Interviewer: The target is mouse acyl-coenzyme A thioesterase 13: MSSMTQNLREVMKVMFKVPGFDRVLEKVTLVSAAPEKLICEMKVEEQHTNKLGTLHGGLTATLVDSISTMALMCTERGAPGVSVDMNITYMSPAKIGEEIVITAHILKQGKTLAFASVDLTNKTTGKLIAQGRHTKHLGN

The starting binder is an antibody Fv: VH: QVQLQESGPGLVKPSETLSLTCTVSGFPVSQSEWHWVRQAPGKGLEWLGVIFTGRAKKYNTPFTSRLTISVDTSKNQFSLKLSSVTAADTAVYYCARAKQLLIRHWGQGTLVTVSS VL: EIVLTQSPDFQSVTPKEKVTITCRASQSIGESFHWYQQKPDQSPKLLIKHASELVSGIPSRFSGSGSGTDFTLTINSLEAEDAATYYCQQGYKLPLTFGQGTKLEIK

Here is the predicted structure of the unmutated complex.
Amino acid sequence: MSSMTQNLREVMKVMFKVPGFDRVLEKVTLVSAAPEKLICEMKVEEQHTNKLGTLHGGLTATLVDSISTMALMCTERGAPGVSVDMNITYMSPAKIGEEIVITAHILKQGKTLAFASVDLTNKTTGKLIAQGRHTKHLGN
Amino acid sequence: QVQLQESGPGLVKPSETLSLTCTVSGFPVSQSEWHWVRQAPGKGLEWLGVIFTGRAKKYNTPFTSRLTISVDTSKNQFSLKLSSVTAADTAVYYCARAKQLLIRHWGQGTLVTVSS
Amino acid sequence: EIVLTQSPDFQSVTPKEKVTITCRASQSIGESFHWYQQKPDQSPKLLIKHASELVSGIPSRFSGSGSGTDFTLTINSLEAEDAATYYCQQGYKLPLTFGQGTKLEIK
Repeated sequence: MSSMTQNLREVMKVMFKVPGFDRVLEKVTLVSAAPEKLICEMKVEEQHTNKLGTLHGGLTATLVDSISTMALMCTERGAPGVSVDMNITYMSPAKIGEEIVITAHILKQGKTLAFASVDLTNKTTGKLIAQGRHTKHLGN
Repeated sequence: QVQLQESGPGLVKPSETLSLTCTVSGFPVSQSEWHWVRQAPGKGLEWLGVIFTGRAKKYNTPFTSRLTISVDTSKNQFSLKLSSVTAADTAVYYCARAKQLLIRHWGQGTLVTVSS
Repeated sequence: EIVLTQSPDFQSVTPKEKVTITCRASQSIGESFHWYQQKPDQSPKLLIKHASELVSGIPSRFSGSGSGTDFTLTINSLEAEDAATYYCQQGYKLPLTFGQGTKLEIK
């Protein structure tokens, strides 16, 4: 396990324990961290679901936002920045008991803007659940 | 280039609160991970605590009841308060910028002496 | 907490000699381990990150090695300006901890 992955796991333990909205991500686990790629996993539990028992679309958006931001922070010049635009395409449900893989890539990091993608896939089948794009301003 | 400068009283009386400010230039304080580290005269480095970009904090165990780290984004500063000080708290205090628990930039340090 | 033990505490050295400083962690920390140099009346300066990666601007006579529990800082052909105290640091787990320091003096 790389030192980047080890360090980010320690940071995530502190960040996701703080009371407030971000605690919704406390069940997210880091699989691997690299400069332009981050892989996380989460089992869908009752607290993660909408009234139909599938992964809440708002939580999907939160995962796109947070996981891509952590991926950006893993780059040499990376900082959290501020969101400019986020687009999410929802393609299939994830049910209670299913495990999802959240894969973030930094597609481009310029001087002012960073562009990221996030795919949510079913861990067992590999089926695409949702796909996000996130544009961030780097704060010059 | 990121620059960090500690400021605050150099002398604090026992039982009072030590208060320091780190002024950050060259980078937004809201966009980084900030640490406080101290060094007693002639001694090694002692980590005090961290505040992360999401305002999450962690303090070293001996200081949990006495230490507060906070951020002021309008002034681009972060600060340290250590209550109920004794002579054992006499040290050079450094503010520091880190990324994922790797300290990359250190302030110049400021000596705080605890003496009646 | 993870204890880092440096050796030696102090070394008096002749210029151009090879210097080796060791640091041992109380548990495995992979390569989440860093070296700092502190000259008299100065703040620490990062020399080596992630056990073996030389920081930009640091002279090539400095090198680091190790993984897990045993780490080494090497200064190949010591120069007078290298007189300083050297600290190891682990970044694996909070609280962050440092070794007790190794002071190098010039004979």

Where do they meet?

Designer: At the target's helical stretch from Ser3 to Met15 and its mostly loop segment from Met73 to Val82. The heavy chain reaches both, while the light chain lies along the early part of the helix. Numbering is sequential along each chain. Every structure and outcome here is computed, and none is measured.

Interviewer: The first trial combines heavy-chain L101K with light-chain Y92L/L94Y. Heavy-chain Leu101 rests on target Glu10 and Val11, while light-chain Tyr92 meets target Gln6 and Leu94 meets Glu10. Gain, loss or no change?

Designer: A large predicted loss, with no reliable placement of the binder. Putting a charge beside target Val11 may be costly, but the three edits cannot be separated. The start remains the incumbent, our best design so far.

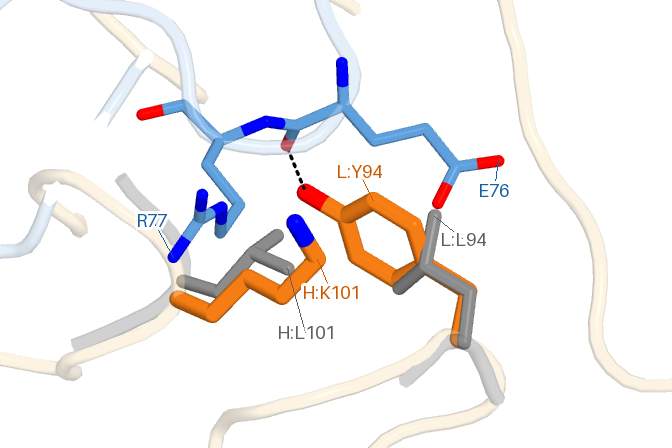
Heavy-chain L101K and light-chain L94Y, with the old binder overlaid on the new pose, old side chains gray, new ones orange, and target Glu76 and Arg77 blue. These views use one predicted model apiece and draw its polar contacts as dashes; a bond that most other predictions lack is treated as absent in the text.

Interviewer: Heavy-chain Phe52 lies against target Val11 and Val14. What happens to binding if we go with F52L?

Designer: It is predicted to be roughly unchanged, so the incumbent stays. Leucine keeps Val14 but loses Val11, and contacts elsewhere shift both ways. A smaller hydrophobic side chain seems adequate.

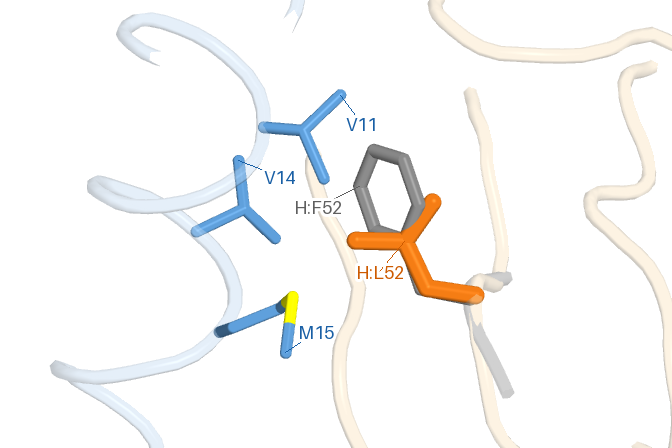
Heavy-chain F52L beside target Val11, Val14 and Met15.

Interviewer: Heavy-chain Thr53, in CDR-H2, touches target Pro80. Estimate whether T53P improves, impairs or maintains binding.

Designer: The prediction is that it improves, and the edit is kept. Proline touches the same Pro80, so contacts alone don't explain the gain. Its ring may steady the binder's loop in a suitable shape.

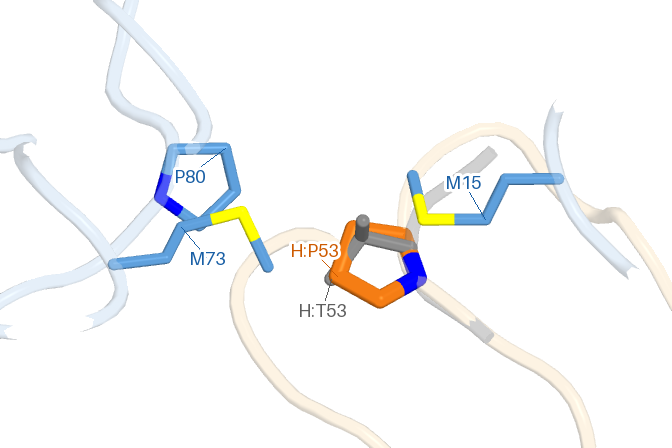
Heavy-chain T53P with target Met15, Met73 and Pro80.

Interviewer: Light-chain Gly91, in CDR-L3, only grazes target Asn7. Were the binder to carry G91T, how would it fare against the incumbent?

Designer: Likely better, so it carries forward. Threonine hydrogen-bonds to Asn7, and light-chain Ser32 gains a bond to target Ser3. A compact polar side chain plausibly bridges a gap that glycine leaves open.

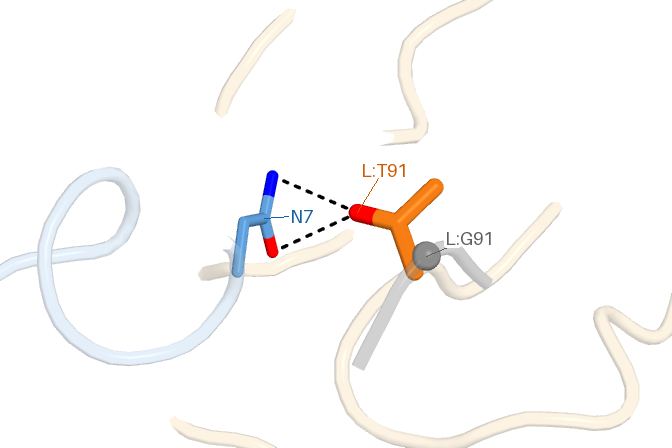
Light-chain G91T beside target Asn7.

Interviewer: Light-chain Gly30, in CDR-L1, has no consistent target contact. Gain, loss or no change from G30N?

Designer: No predicted change, and glycine stays. Asparagine bonds to the backbone of target Met1 and touches Ser3, but other contacts with target Ser3 and Glu10 drop away, perhaps cancelling the benefit.

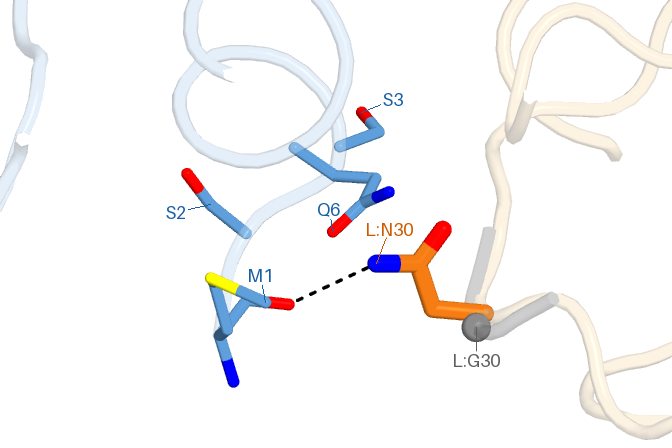
Light-chain G30N near target Met1, Ser2, Ser3 and Gln6.

Interviewer: Heavy-chain Gln31 and Pro53 touch target Pro80, and Gln31 also bonds to the backbone of target Gly81. Light-chain Ser32 bonds to target Ser3 and Asn7. What happens with heavy-chain Q31S/P53T plus light-chain S32V?

Designer: Predicted binding gets weaker, so the set is dropped. Ser31 meets target Ala79 instead, Thr53 meets target Met73 and Pro80, and Val32 lies against target Ser3 and Gln6. Undoing the helpful proline probably contributes, as may losing the Gly81 bond.

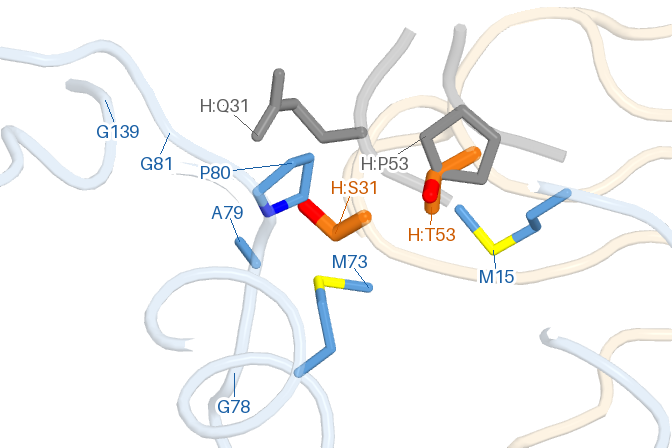
Heavy-chain Q31S/P53T with target residues including Met73, Ala79, Pro80 and Gly81.

Interviewer: In the incumbent, heavy-chain Phe52 covers target Val11, Val14 and Met15. Does F52L improve, impair or maintain binding in this setting?

Designer: It is expected to maintain it. Leucine reaches the same residues, suggesting that this patch needs hydrophobic cover more than an aromatic ring. Phenylalanine stays.

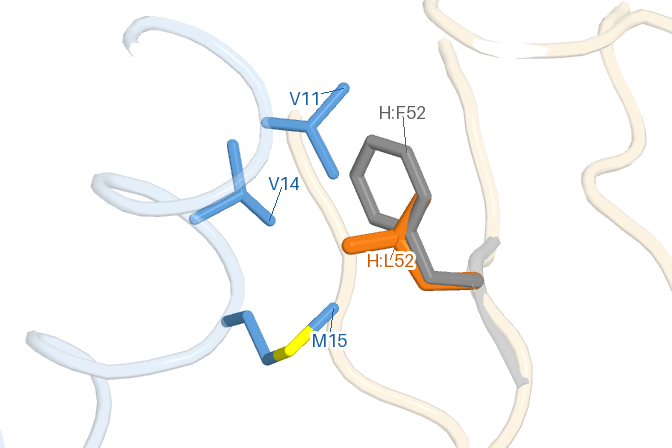
Heavy-chain F52L against target Val11, Val14 and Met15.

Interviewer: Light-chain Thr91 hydrogen-bonds to target Asn7. How would a binder carrying T91Q fare?

Designer: Likely worse than the incumbent, so threonine remains. Glutamine still bonds to Asn7, but heavy-chain Gln100 loses its backbone bond to that residue, and some heavy-chain packing on the helix goes. The longer side chain may crowd its neighbours.

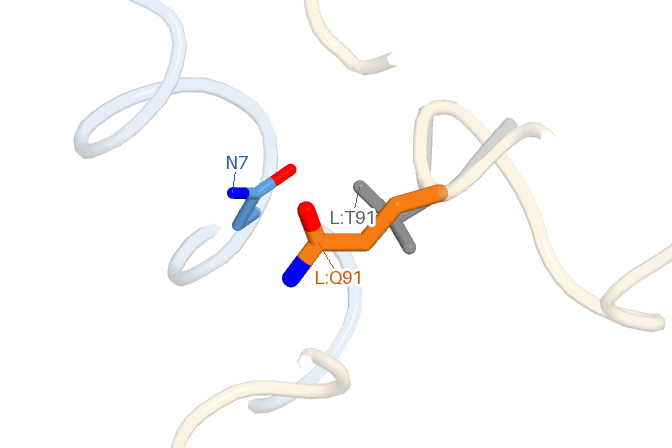
Light-chain T91Q beside target Asn7.

Interviewer: Heavy-chain Lys99, in CDR-H3, bonds to the target backbone at Met73, Thr75 and Gly78. Gain, loss or no change from K99R?

Designer: No change is predicted, and lysine stays. Arginine bonds to the backbone of target Thr75 and Glu76 and forms a salt bridge with Glu76, while heavy-chain Arg104 loses its own. That looks like one charge pair traded for another.

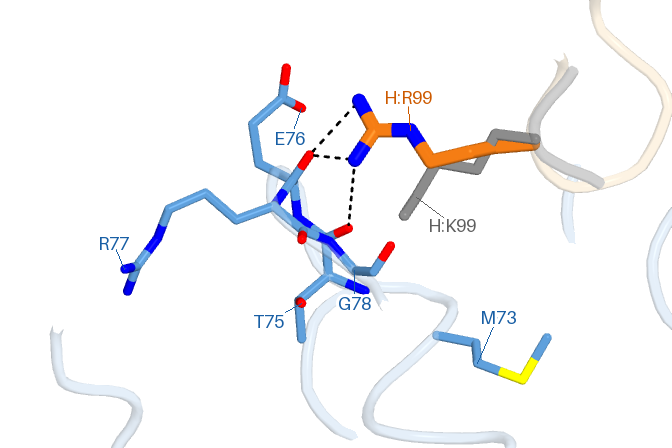
Heavy-chain K99R with target Met73 and Thr75 through Gly78.

Interviewer: Heavy-chain Pro28 touches target Gly139, heavy-chain Glu33 has no settled partner, and light-chain Glu31 skims target Ser3. What happens with heavy-chain P28S/E33I plus light-chain E31D?

Designer: Very little in the prediction, so the incumbent holds. Ile33 reaches target Met73 and Asp31 bonds to target Ser3, while Ser28 loses contact. With CDR-H3 also gaining and losing interactions, the effects may balance.

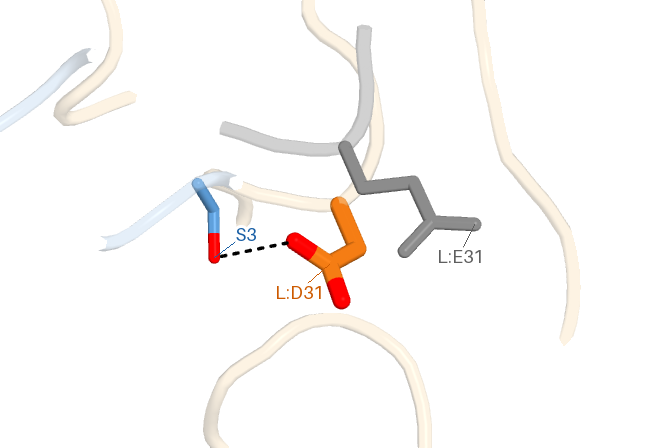
Light-chain E31D beside target Ser3.

Interviewer: Heavy-chain Phe52 covers the target's hydrophobic helix patch, heavy-chain Pro53 meets target Pro80, and light-chain Thr91 bonds to target Asn7. Estimate the effect of heavy-chain F52N/P53T with light-chain T91G.

Designer: It is predicted to impair binding severely and is discarded. No dependable bound arrangement emerges. Two helpful edits are reversed, and polar asparagine probably suits the patch poorly, though its own share is unknown.

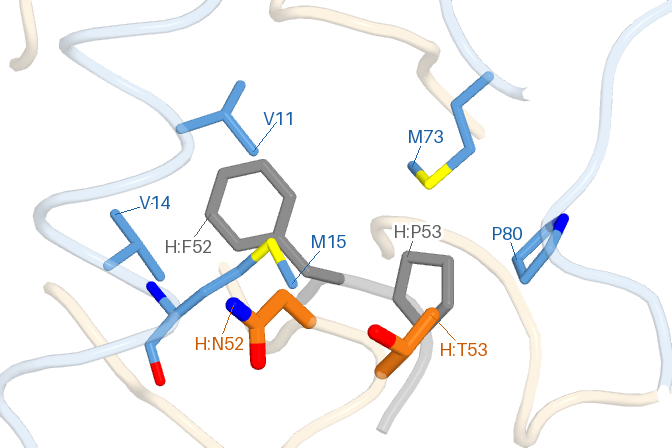
Heavy-chain F52N/P53T with target Val11, Val14, Met15, Met73 and Pro80.

Interviewer: Heavy-chain Lys99 holds the target loop's backbone. Heavy-chain Gln100 and light-chain Leu94 use their own backbones to bond to target Asn7 and Glu10, respectively. How would heavy-chain K99E/Q100L with light-chain L94K fare?

Designer: Likely far worse than the incumbent, which stays. Leu100 packs against target Met73 and Cys74, and Lys94 forms a salt bridge with target Glu10, but Glu99 hardly reaches the loop. Glutamate cannot donate lysine's hydrogen bonds and may repel target Glu76. That makes it a plausible cause, although this trial doesn't isolate it.

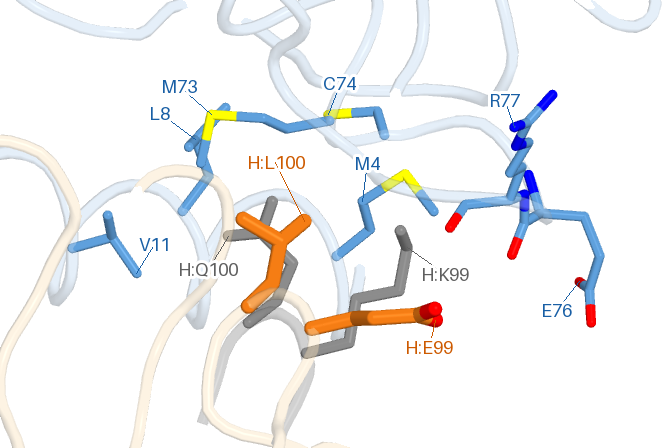
Heavy-chain K99E/Q100L with target residues including Met73, Cys74, Glu76 and Arg77.

Interviewer: Back to light-chain Gly30, which lacks a stable partner. Gain, loss or no change from G30D?

Designer: No computed change, so it isn't adopted. Aspartate merely brushes target Met1, and light-chain Ser32 loses its bond to target Ser3. As with asparagine, the position appears peripheral.

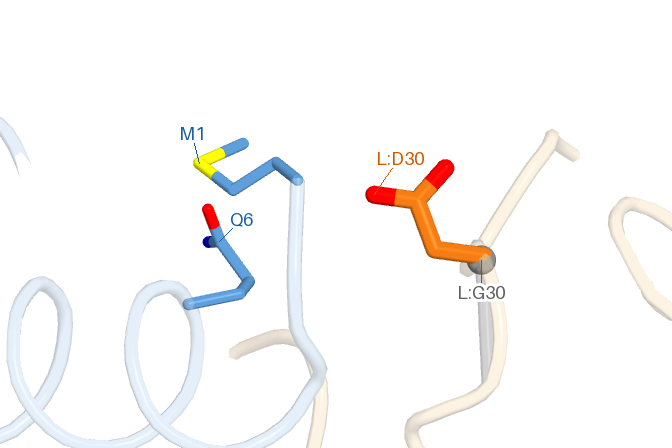
Light-chain G30D near target Met1 and Gln6.

Interviewer: Heavy-chain Gln100 bonds through its backbone to target Asn7, light-chain Ser32 bonds to target Ser3 and Asn7, and light-chain Tyr92 leans on target Gln6. What happens with heavy-chain Q100L plus light-chain S32V/Y92F?

Designer: Predicted binding improves, and this becomes the incumbent. Leu100 nestles against target Leu8 and Cys74, and Val32 against target Ser3 and Gln6. Phe92 keeps the Gln6 contact and adds a bond from its backbone. Added nonpolar packing may outweigh the lost hydrogen bonds, including that of light-chain Thr91, but no single edit can take the credit. Q100L and S32V each appear in an earlier losing set, so a set's result says little about each member.

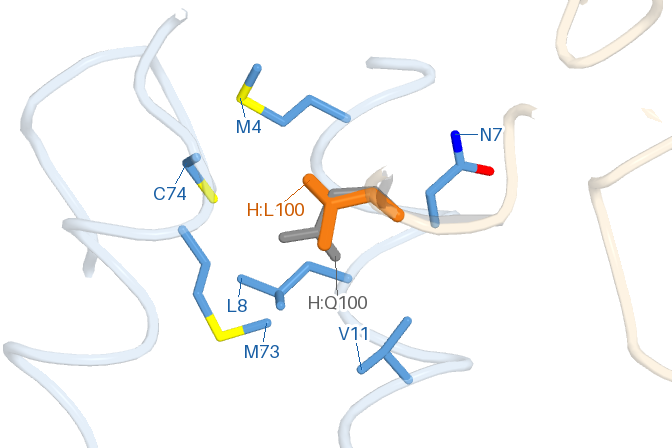
Heavy-chain Q100L with target residues including Asn7, Leu8, Met73 and Cys74.

Interviewer: Light-chain Thr91 now has only a glancing contact with target Asn7. Estimate whether T91N improves, impairs or maintains binding.

Designer: It is predicted to maintain it, so threonine stays. Asn91 bonds to Asn7 through its backbone, and heavy-chain Lys99 adds bonds to the target loop, with no evident benefit. Asparagine may fit because it is shorter than glutamine.

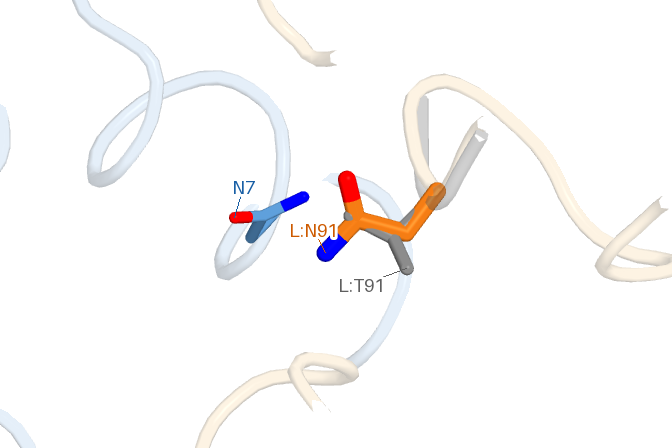
Light-chain T91N beside target Asn7.

Interviewer: Which design comes out best overall?

Designer: The one carrying heavy-chain T53P/Q100L and light-chain S32V/G91T/Y92F. It is predicted to bind far better than the start, with a confidently modelled interface: VH: QVQLQESGPGLVKPSETLSLTCTVSGFPVSQSEWHWVRQAPGKGLEWLGVIFPGRAKKYNTPFTSRLTISVDTSKNQFSLKLSSVTAADTAVYYCARAKLLLIRHWGQGTLVTVSS VL: EIVLTQSPDFQSVTPKEKVTITCRASQSIGEVFHWYQQKPDQSPKLLIKHASELVSGIPSRFSGSGSGTDFTLTINSLEAEDAATYYCQQTFKLPLTFGQGTKLEIK

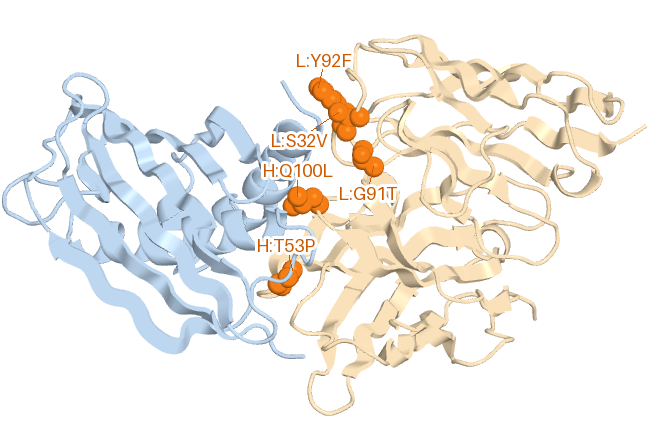
The whole final complex, target pale blue and binder pale orange, with side chains that differ from the start as orange spheres.

Interviewer: So what does this target want from a binder?

Designer: The predictions favor hydrophobic cover on its helix. Heavy-chain Phe52, or leucine there, joins Ala56 and Leu101 over target Val11, Val14 and Met15, while heavy-chain Leu100 spans target Leu8 and Cys74.

Along the target loop, they favor heavy-chain Pro53 against target Pro80 and retain heavy-chain Gln31 bonded to target Gly81. Positive side chains suit the region around target Glu76, with lysine or arginine at heavy-chain 99 alongside Arg104.

In the light chain, they favor a compact polar residue at 91. Val32 and Phe92 cover target Ser3 and Gln6, though they are supported only as a set with heavy-chain Leu100, and the backbone of light-chain Leu94 holds target Glu10.

They argue against glycine or glutamine at light-chain 91. Less certainly, since these edits come only in groups, they disfavor an acid at heavy-chain 99 and polar or charged residues at heavy-chain 52 and 101. Extra contacts at the rim, as at light-chain 30, bring no predicted gain.